# Designing a helical binder against a cupin protein

A tryptophan on a β-strand, with a histidine and two arginines on nearby strands, marks this site on a cupin domain-containing protein from an Acidobacteriota bacterium.

Target sequence: MGPIRWEEIPREKIAEGVERQVIWGEKGTLARFFFAKGLHVAPHKHEAEQHTYVLEGRMRISAAGRDFELCAGEVLVIPTWIEHEVWFLEDCVVLDFFSPPREDWKEGRQAYLKGA

Starting binder, 76 residues, meeting the target with two helices: SPEDELLKRLIARERKLAKRIAELEDRLYELAEKVEKGDGEAAKEFKRVLKERKKVVAEDKKTNEKVLEIFERRRQ

Predicted complex (target, then binder):
Amino acid sequence: MGPIRWEEIPREKIAEGVERQVIWGEKGTLARFFFAKGLHVAPHKHEAEQHTYVLEGRMRISAAGRDFELCAGEVLVIPTWIEHEVWFLEDCVVLDFFSPPREDWKEGRQAYLKGA
Amino acid sequence: SPEDELLKRLIARERKLAKRIAELEDRLYELAEKVEKGDGEAAKEFKRVLKERKKVVAEDKKTNEKVLEIFERRRQ
């Protein structure tokens, strides 16, 4: 174990306007995302609880019947299996932490923001 | 309000377009192995589906721009 620098992690293009860097832990997955302004992520859900921390930009999340706007420095915790829908109002840099790990990401099919 | 109803319709449209895009991507995935093996009919279908996907993505982008304009106006 040792410190990891994001600059050393490959940026994978996973969809148009979406890049991802992933650090795998035993109990969770830490991902840094780059989202282009104007993207929409249709409603989706997953087992992993998600801590979404906006590093740069502004985004809108609809979840659990509520709407939230997040700016830099803010965090939203999305509970396990809660459906969420996202709009990126600016170019965003977002840190997502998932627990348990996002093992579904190891299954290798690129889809338009599906399961992101 | 009339704007609330418009916003609901635009978001519903975005969701339908996103579902259509996912369906087209699933179809592209299904065809990809056959195309790699040199199946000429699969290659023709792959091109057709890819072209349709581009159209739907463009429509989705335009719809989303309208949604974002409403969100921006309401930030005040």

All structures and binding outcomes here are computer predictions, not measurements. Each round substitutes residues in the binder and is compared with the best design so far, which is replaced only when a variant improves on it.

## The strand face and its surroundings

Round 1. Arg75, in the second helix, lies against target Arg58 and forms a salt bridge with target Glu69. What does Arg75 to Gln do?

Result: Predicted affinity falls sharply, and no reliable pose emerges. Glutamine may lack the reach and charge that suit this spot.

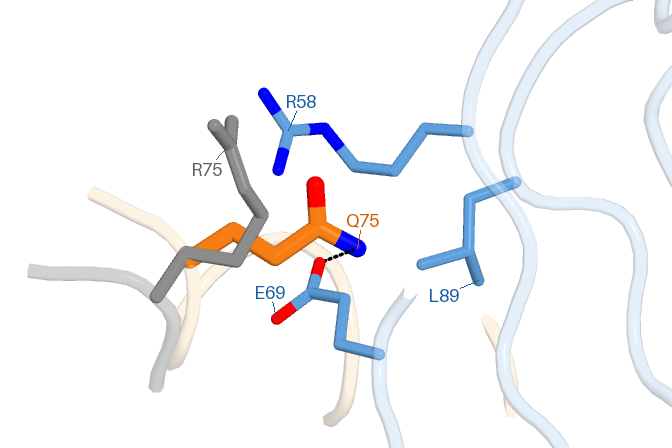
Arg75 to Gln near target Arg58 and Glu69, with the old side chain gray, the new one orange and target residues blue. Each close-up shows one of several predicted models, with close polar atoms joined by dashes; the text counts only contacts that most of the models share.

Round 2. Ala18, in the first helix, just grazes target Ala42. How does Ala18 to Ile fare?

Result: The substitution is computed to be unfavorable. Isoleucine contacts target His40 and Ala42, but its branched bulk may crowd them.

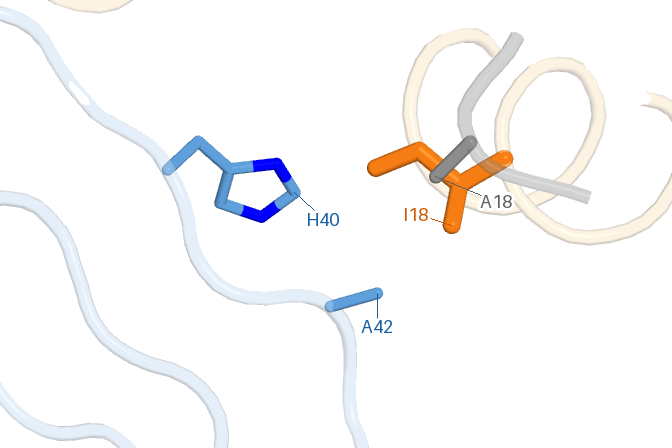
Ala18 to Ile beside target His40 and Ala42.

Round 3. Leu68, in the second helix, rests on target Gly38 and Trp87. What follows from Leu68 to Ile?

Result: Predicted affinity rises, and Ile68 is carried forward. It keeps both contacts and adds target Leu89, suggesting a better fit to this nonpolar patch. Binder Asn64 trades its hydrogen bond to the target Gly38 backbone for contact with target His40.

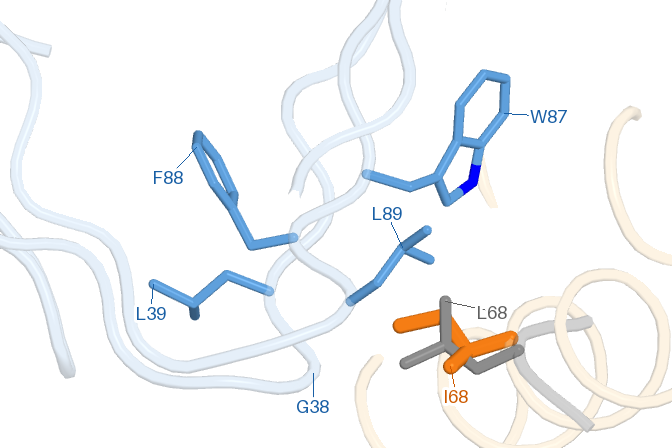
Leu68 to Ile among target Gly38, Trp87 and Leu89.

Round 4. Tyr29, in the first helix, meets target Gly108, Arg109 and Tyr112, while Ile68 covers target Gly38, Trp87 and Leu89. What about Tyr29 to Gln with Ile68 to Glu?

Result: The pair is predicted to diminish binding greatly, leaving no dependable pose. Losing the aromatic ring or placing a charge on the nonpolar patch could each be responsible.

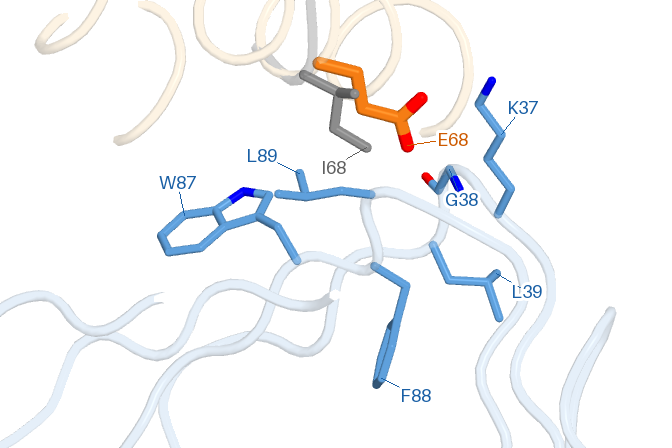
Ile68 to Glu, overlaid on the earlier pose, near target Gly38, Trp87 and Leu89.

Round 5. Lys61, in the second helix, has no lasting target contact. What comes of Lys61 to Phe?

Result: Predicted affinity decreases. The ring reaches target Glu16 and Leu39, but binder Glu14 loses its packing against target Trp87, so the new contacts may come at a cost elsewhere.

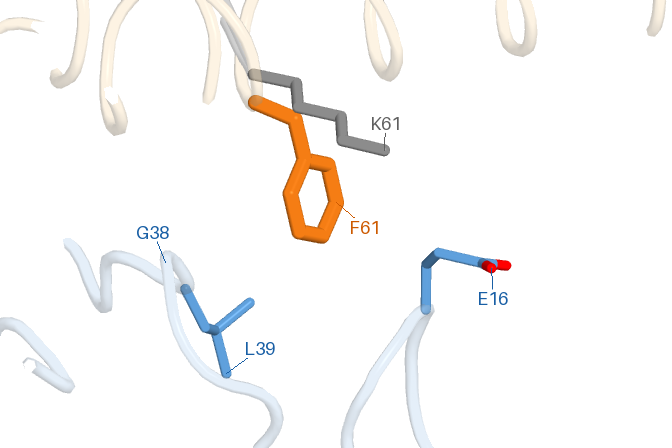
Lys61 to Phe near target Glu16 and Leu39.

## Around target Arg109, Arg58 and Arg60

Round 6. Ala22, in the first helix, only brushes target Arg109. How does Ala22 to Ser compare?

Result: Predicted affinity is essentially unchanged, and alanine stays. Serine makes the same faint contact, its hydroxyl apparently adding little.

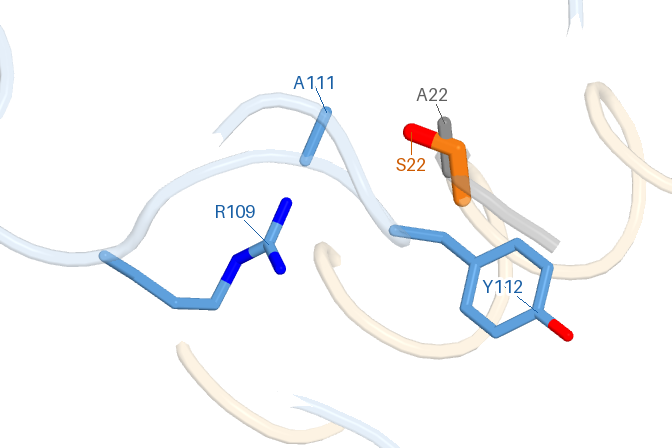
Ala22 to Ser near target Arg109 and Tyr112.

Round 7. Glu72, in the second helix, forms a salt bridge with target Arg58. What happens with Glu72 to Asp?

Result: This is computed to be strongly unfavorable. The bridge survives, but binder Glu14 loses packing on target Trp87, as does binder Asn64 on target His40. The shorter acid may pull the binder out of position to reach its partner.

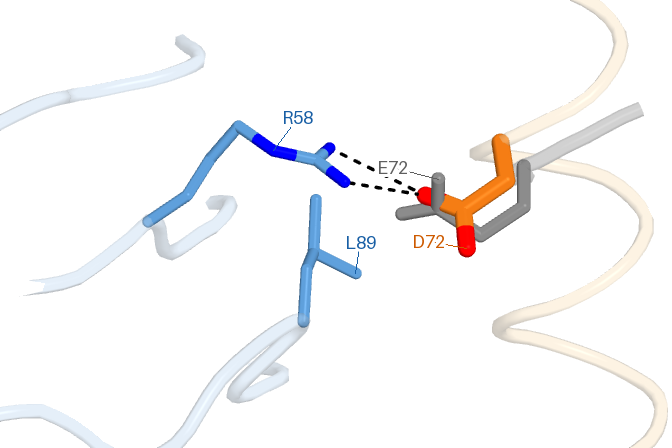
Glu72 to Asp beside target Arg58 and Leu89.

Round 8. Glu25, in the first helix, lies against target Arg109 and pairs with its charge. What does Glu25 to Asn do?

Result: Predicted affinity holds about level, so glutamate stays. Asparagine gives up the salt bridge and touches target Leu113, suggesting that this bridge is dispensable or that the new contact compensates.

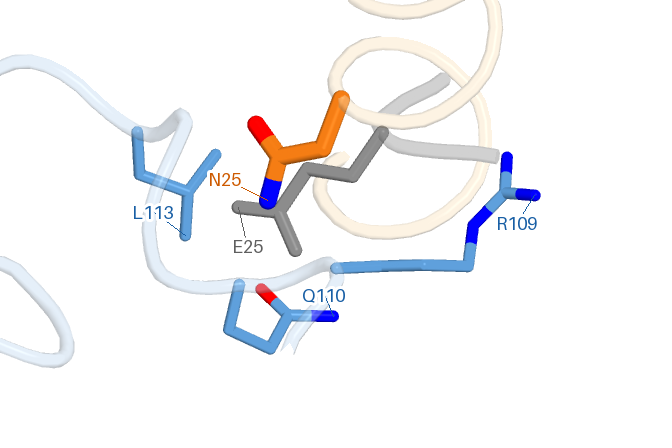
Glu25 to Asn near target Arg109 and Leu113.

Round 9. Phe71, in the second helix, sits against target Arg60, Trp87 and Leu89. How does Phe71 to Trp fare?

Result: It is predicted to diminish binding. Although binder Asn64 gains hydrogen bonds, the larger ring loses target Leu89, and binder Glu14 and Val67 stop packing on target Trp87. Tryptophan probably fits this space less well.

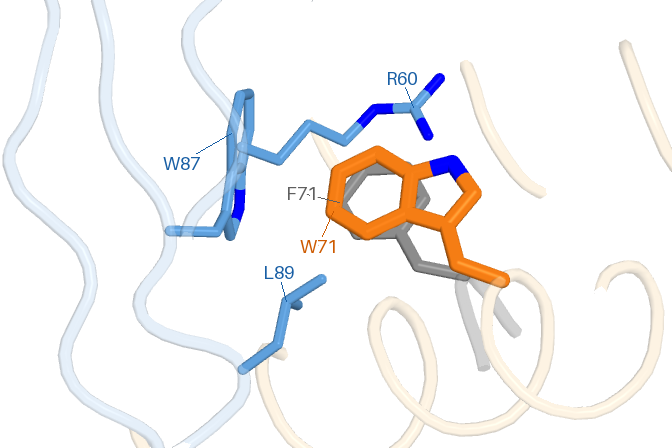
Phe71 to Trp among target Arg60, Trp87 and Leu89.

Round 10. Glu25 still contacts target Arg109 and bridges to it. What about Glu25 to Asp?

Result: Predicted affinity increases, and Asp25 is kept. Aspartate makes the same contacts, so these do not explain the gain. A shorter acid may have less flexibility to lose on pairing.

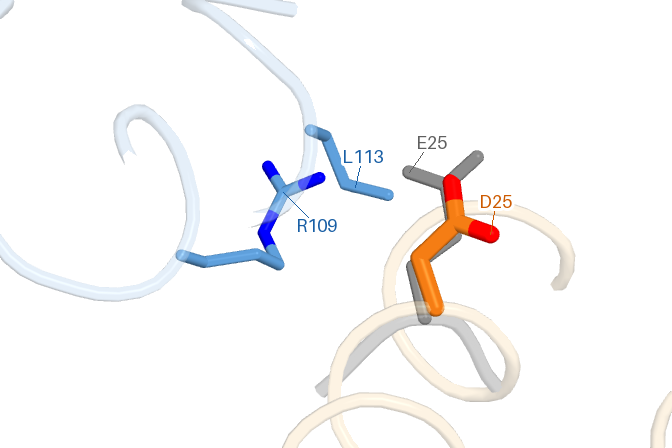
Glu25 to Asp near target Arg109 and Leu113.

## Beside target Ala42 and Arg58

Round 11. Ala18 remains in light contact with target Ala42. What follows from Ala18 to Val?

Result: Predicted affinity falls steeply, although valine touches target Ala42 and Tyr112. Like isoleucine, it branches close to the backbone, which may suit neither this gap nor the helix. The contacts do not explain why the smaller residue brings the larger drop.

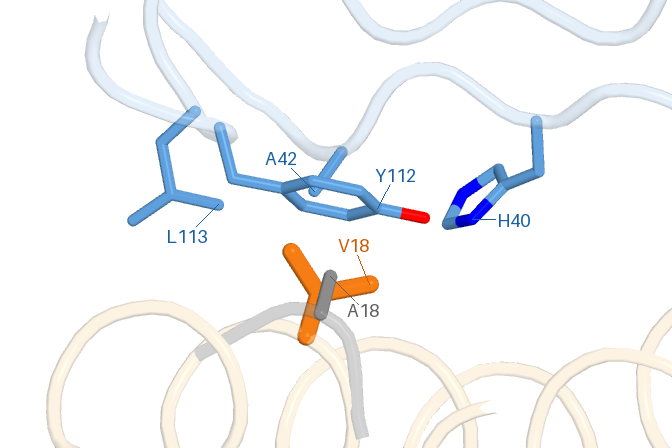
Ala18 to Val near target Ala42 and Tyr112.

Round 12. Glu72 pairs with target Arg58. What does Glu72 to Lys do?

Result: The charge reversal is computed to be highly unfavorable, and the binder's placement becomes uncertain. Lysine presumably turns attraction to the arginine into repulsion.

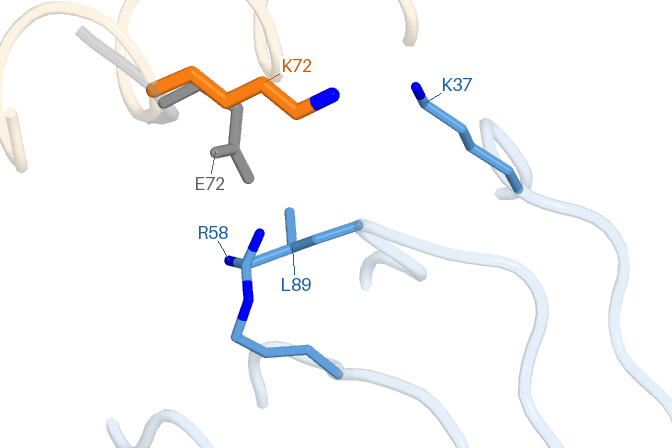
Glu72 to Lys, overlaid on the earlier pose, near target Arg58.

Round 13. Arg75 lies against target Arg58 despite their like charges, now without a steady bridge to target Glu69. How does Arg75 to Asp compare?

Result: Predicted affinity decreases markedly. Aspartate bridges to target Arg58 but also sits close to the negative target Glu69. Together with the glutamine variant, this suggests that a long, positive side chain better suits these mixed charges.

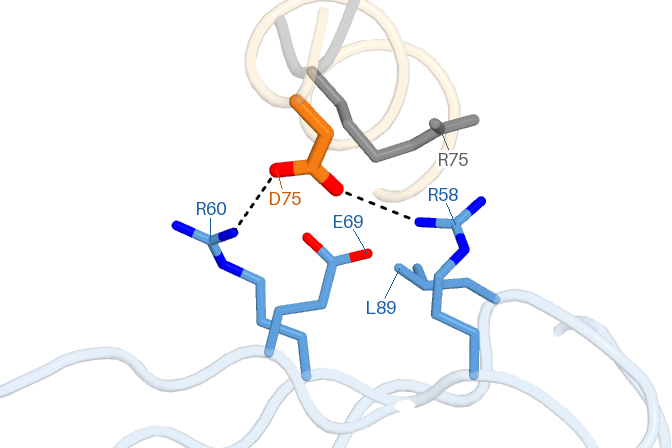
Arg75 to Asp near target Arg58 and Glu69.

## The binder's periphery and target Trp87

Round 14. Neither Leu28, in the first helix, nor Arg53, in the second, consistently touches the target. What comes of Leu28 to Phe with Arg53 to His?

Result: Together they are predicted to diminish binding. Neither new residue makes a steady target contact, so the interface offers no explanation and neither can be singled out.

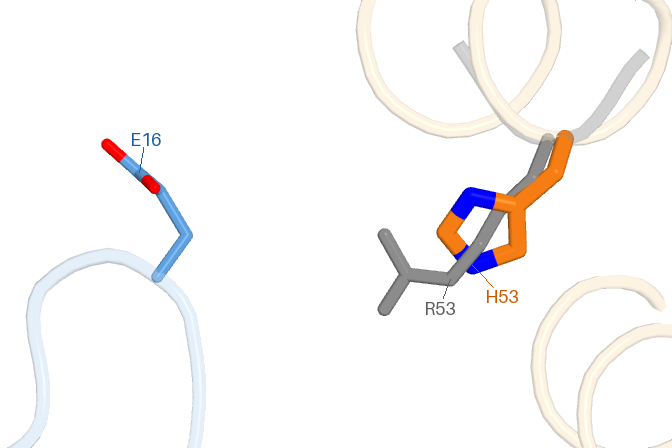
Arg53 to His, shown with target Glu16.

Round 15. Glu14, in the first helix, contacts target His40 and Trp87, hydrogen-bonds to the latter, and sits near the like-charged target Glu85. What happens with Glu14 to Ser?

Result: Predicted affinity falls. Serine hydrogen-bonds to target His40 but leaves Trp87, a loss that may outweigh the relief from charge repulsion.

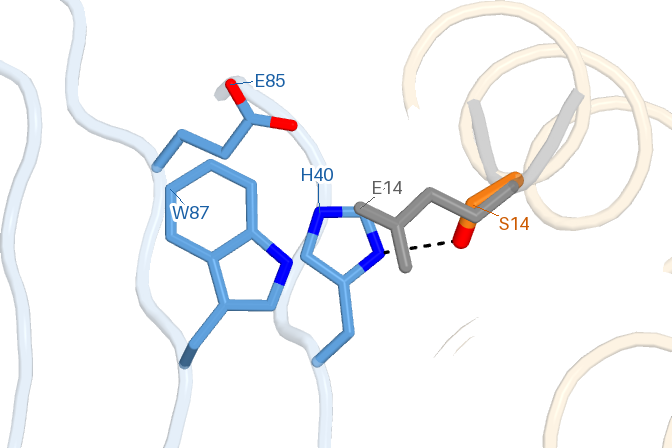
Glu14 to Ser among target His40, Glu85 and Trp87.

Round 16. Glu14 still meets target His40 and Trp87 near Glu85, while the binder's own Glu69, in the second helix, has no regular target contact. What about Glu14 to Ala with Glu69 to Ala?

Result: The pair is predicted to boost binding, and both are carried forward. Ala14 rests on target Trp87, binder Asn64 now does too, and Ala69 has no steady partner. Removing a charge near target Glu85 while keeping the ring contact may help, as may alanine's preference for helices, but neither substitution can be credited alone.

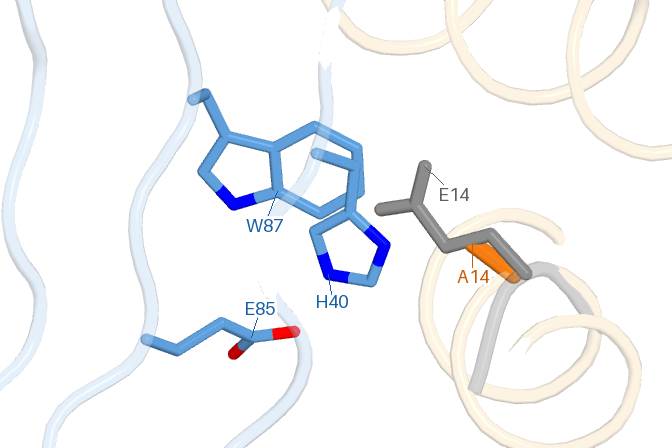
Glu14 to Ala among target His40, Glu85 and Trp87.

Round 17. In the second helix, Val67 rests on target Trp87 and Glu72 bridges to target Arg58. What follows from Val67 to Leu with Glu72 to Leu?

Result: This combination is computed to be very unfavorable. The binder adopts a different pose, with Leu67 on target Trp81 and Leu72 on target Arg66. Losing the salt bridge is a plausible cause, though the larger residue at position 67 may contribute.

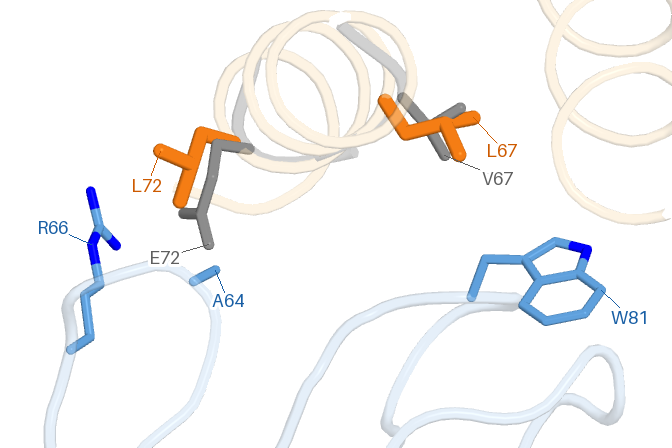
Val67 to Leu and Glu72 to Leu near target Arg66 and Trp81, with the old binder overlaid on the new pose.

## What the target asks of a binder

The best design overall comes from round 16 and carries Leu68 to Ile, Glu25 to Asp, Glu14 to Ala and Glu69 to Ala. Its predicted affinity is far above that of the start, and its interface is modelled with confidence.

Final sequence: SPEDELLKRLIARARKLAKRIAELDDRLYELAEKVEKGDGEAAKEFKRVLKERKKVVAEDKKTNEKVIAIFERRRQ

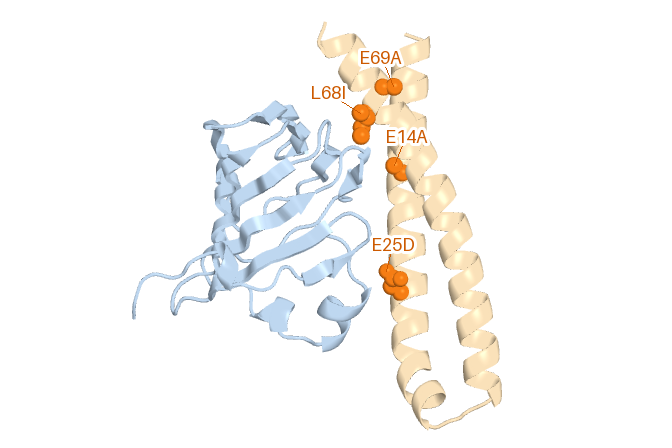
The final complex, with the target pale blue, the binder pale orange and side chains that differ from the start as orange spheres.

The predictions favor a close, mostly nonpolar cover for target Trp87, supplied by binder Ile11, Ala14, Asn64, Val67 and Phe71, with Ile68 alongside on target Gly38 and Leu89. Isoleucine is preferred to leucine at position 68, phenylalanine to tryptophan at 71, and alanine to branched residues at 18.

Around this patch, they favor a full-length glutamate at binder position 72 for target Arg58, with arginine at 75. Binder Arg15 pairs with target Glu85 and Asp26 with target Arg109, though neither is tested here, and Tyr29 also lies against that arginine. Aspartate is the preferred residue at position 25, although it shows no steady contact in the final model.

The predictions argue against shortening or reversing the charges at binder positions 72 and 75, and against adding bulk at 18, 61 or 71, where a larger side chain fares worse even when it finds new contacts.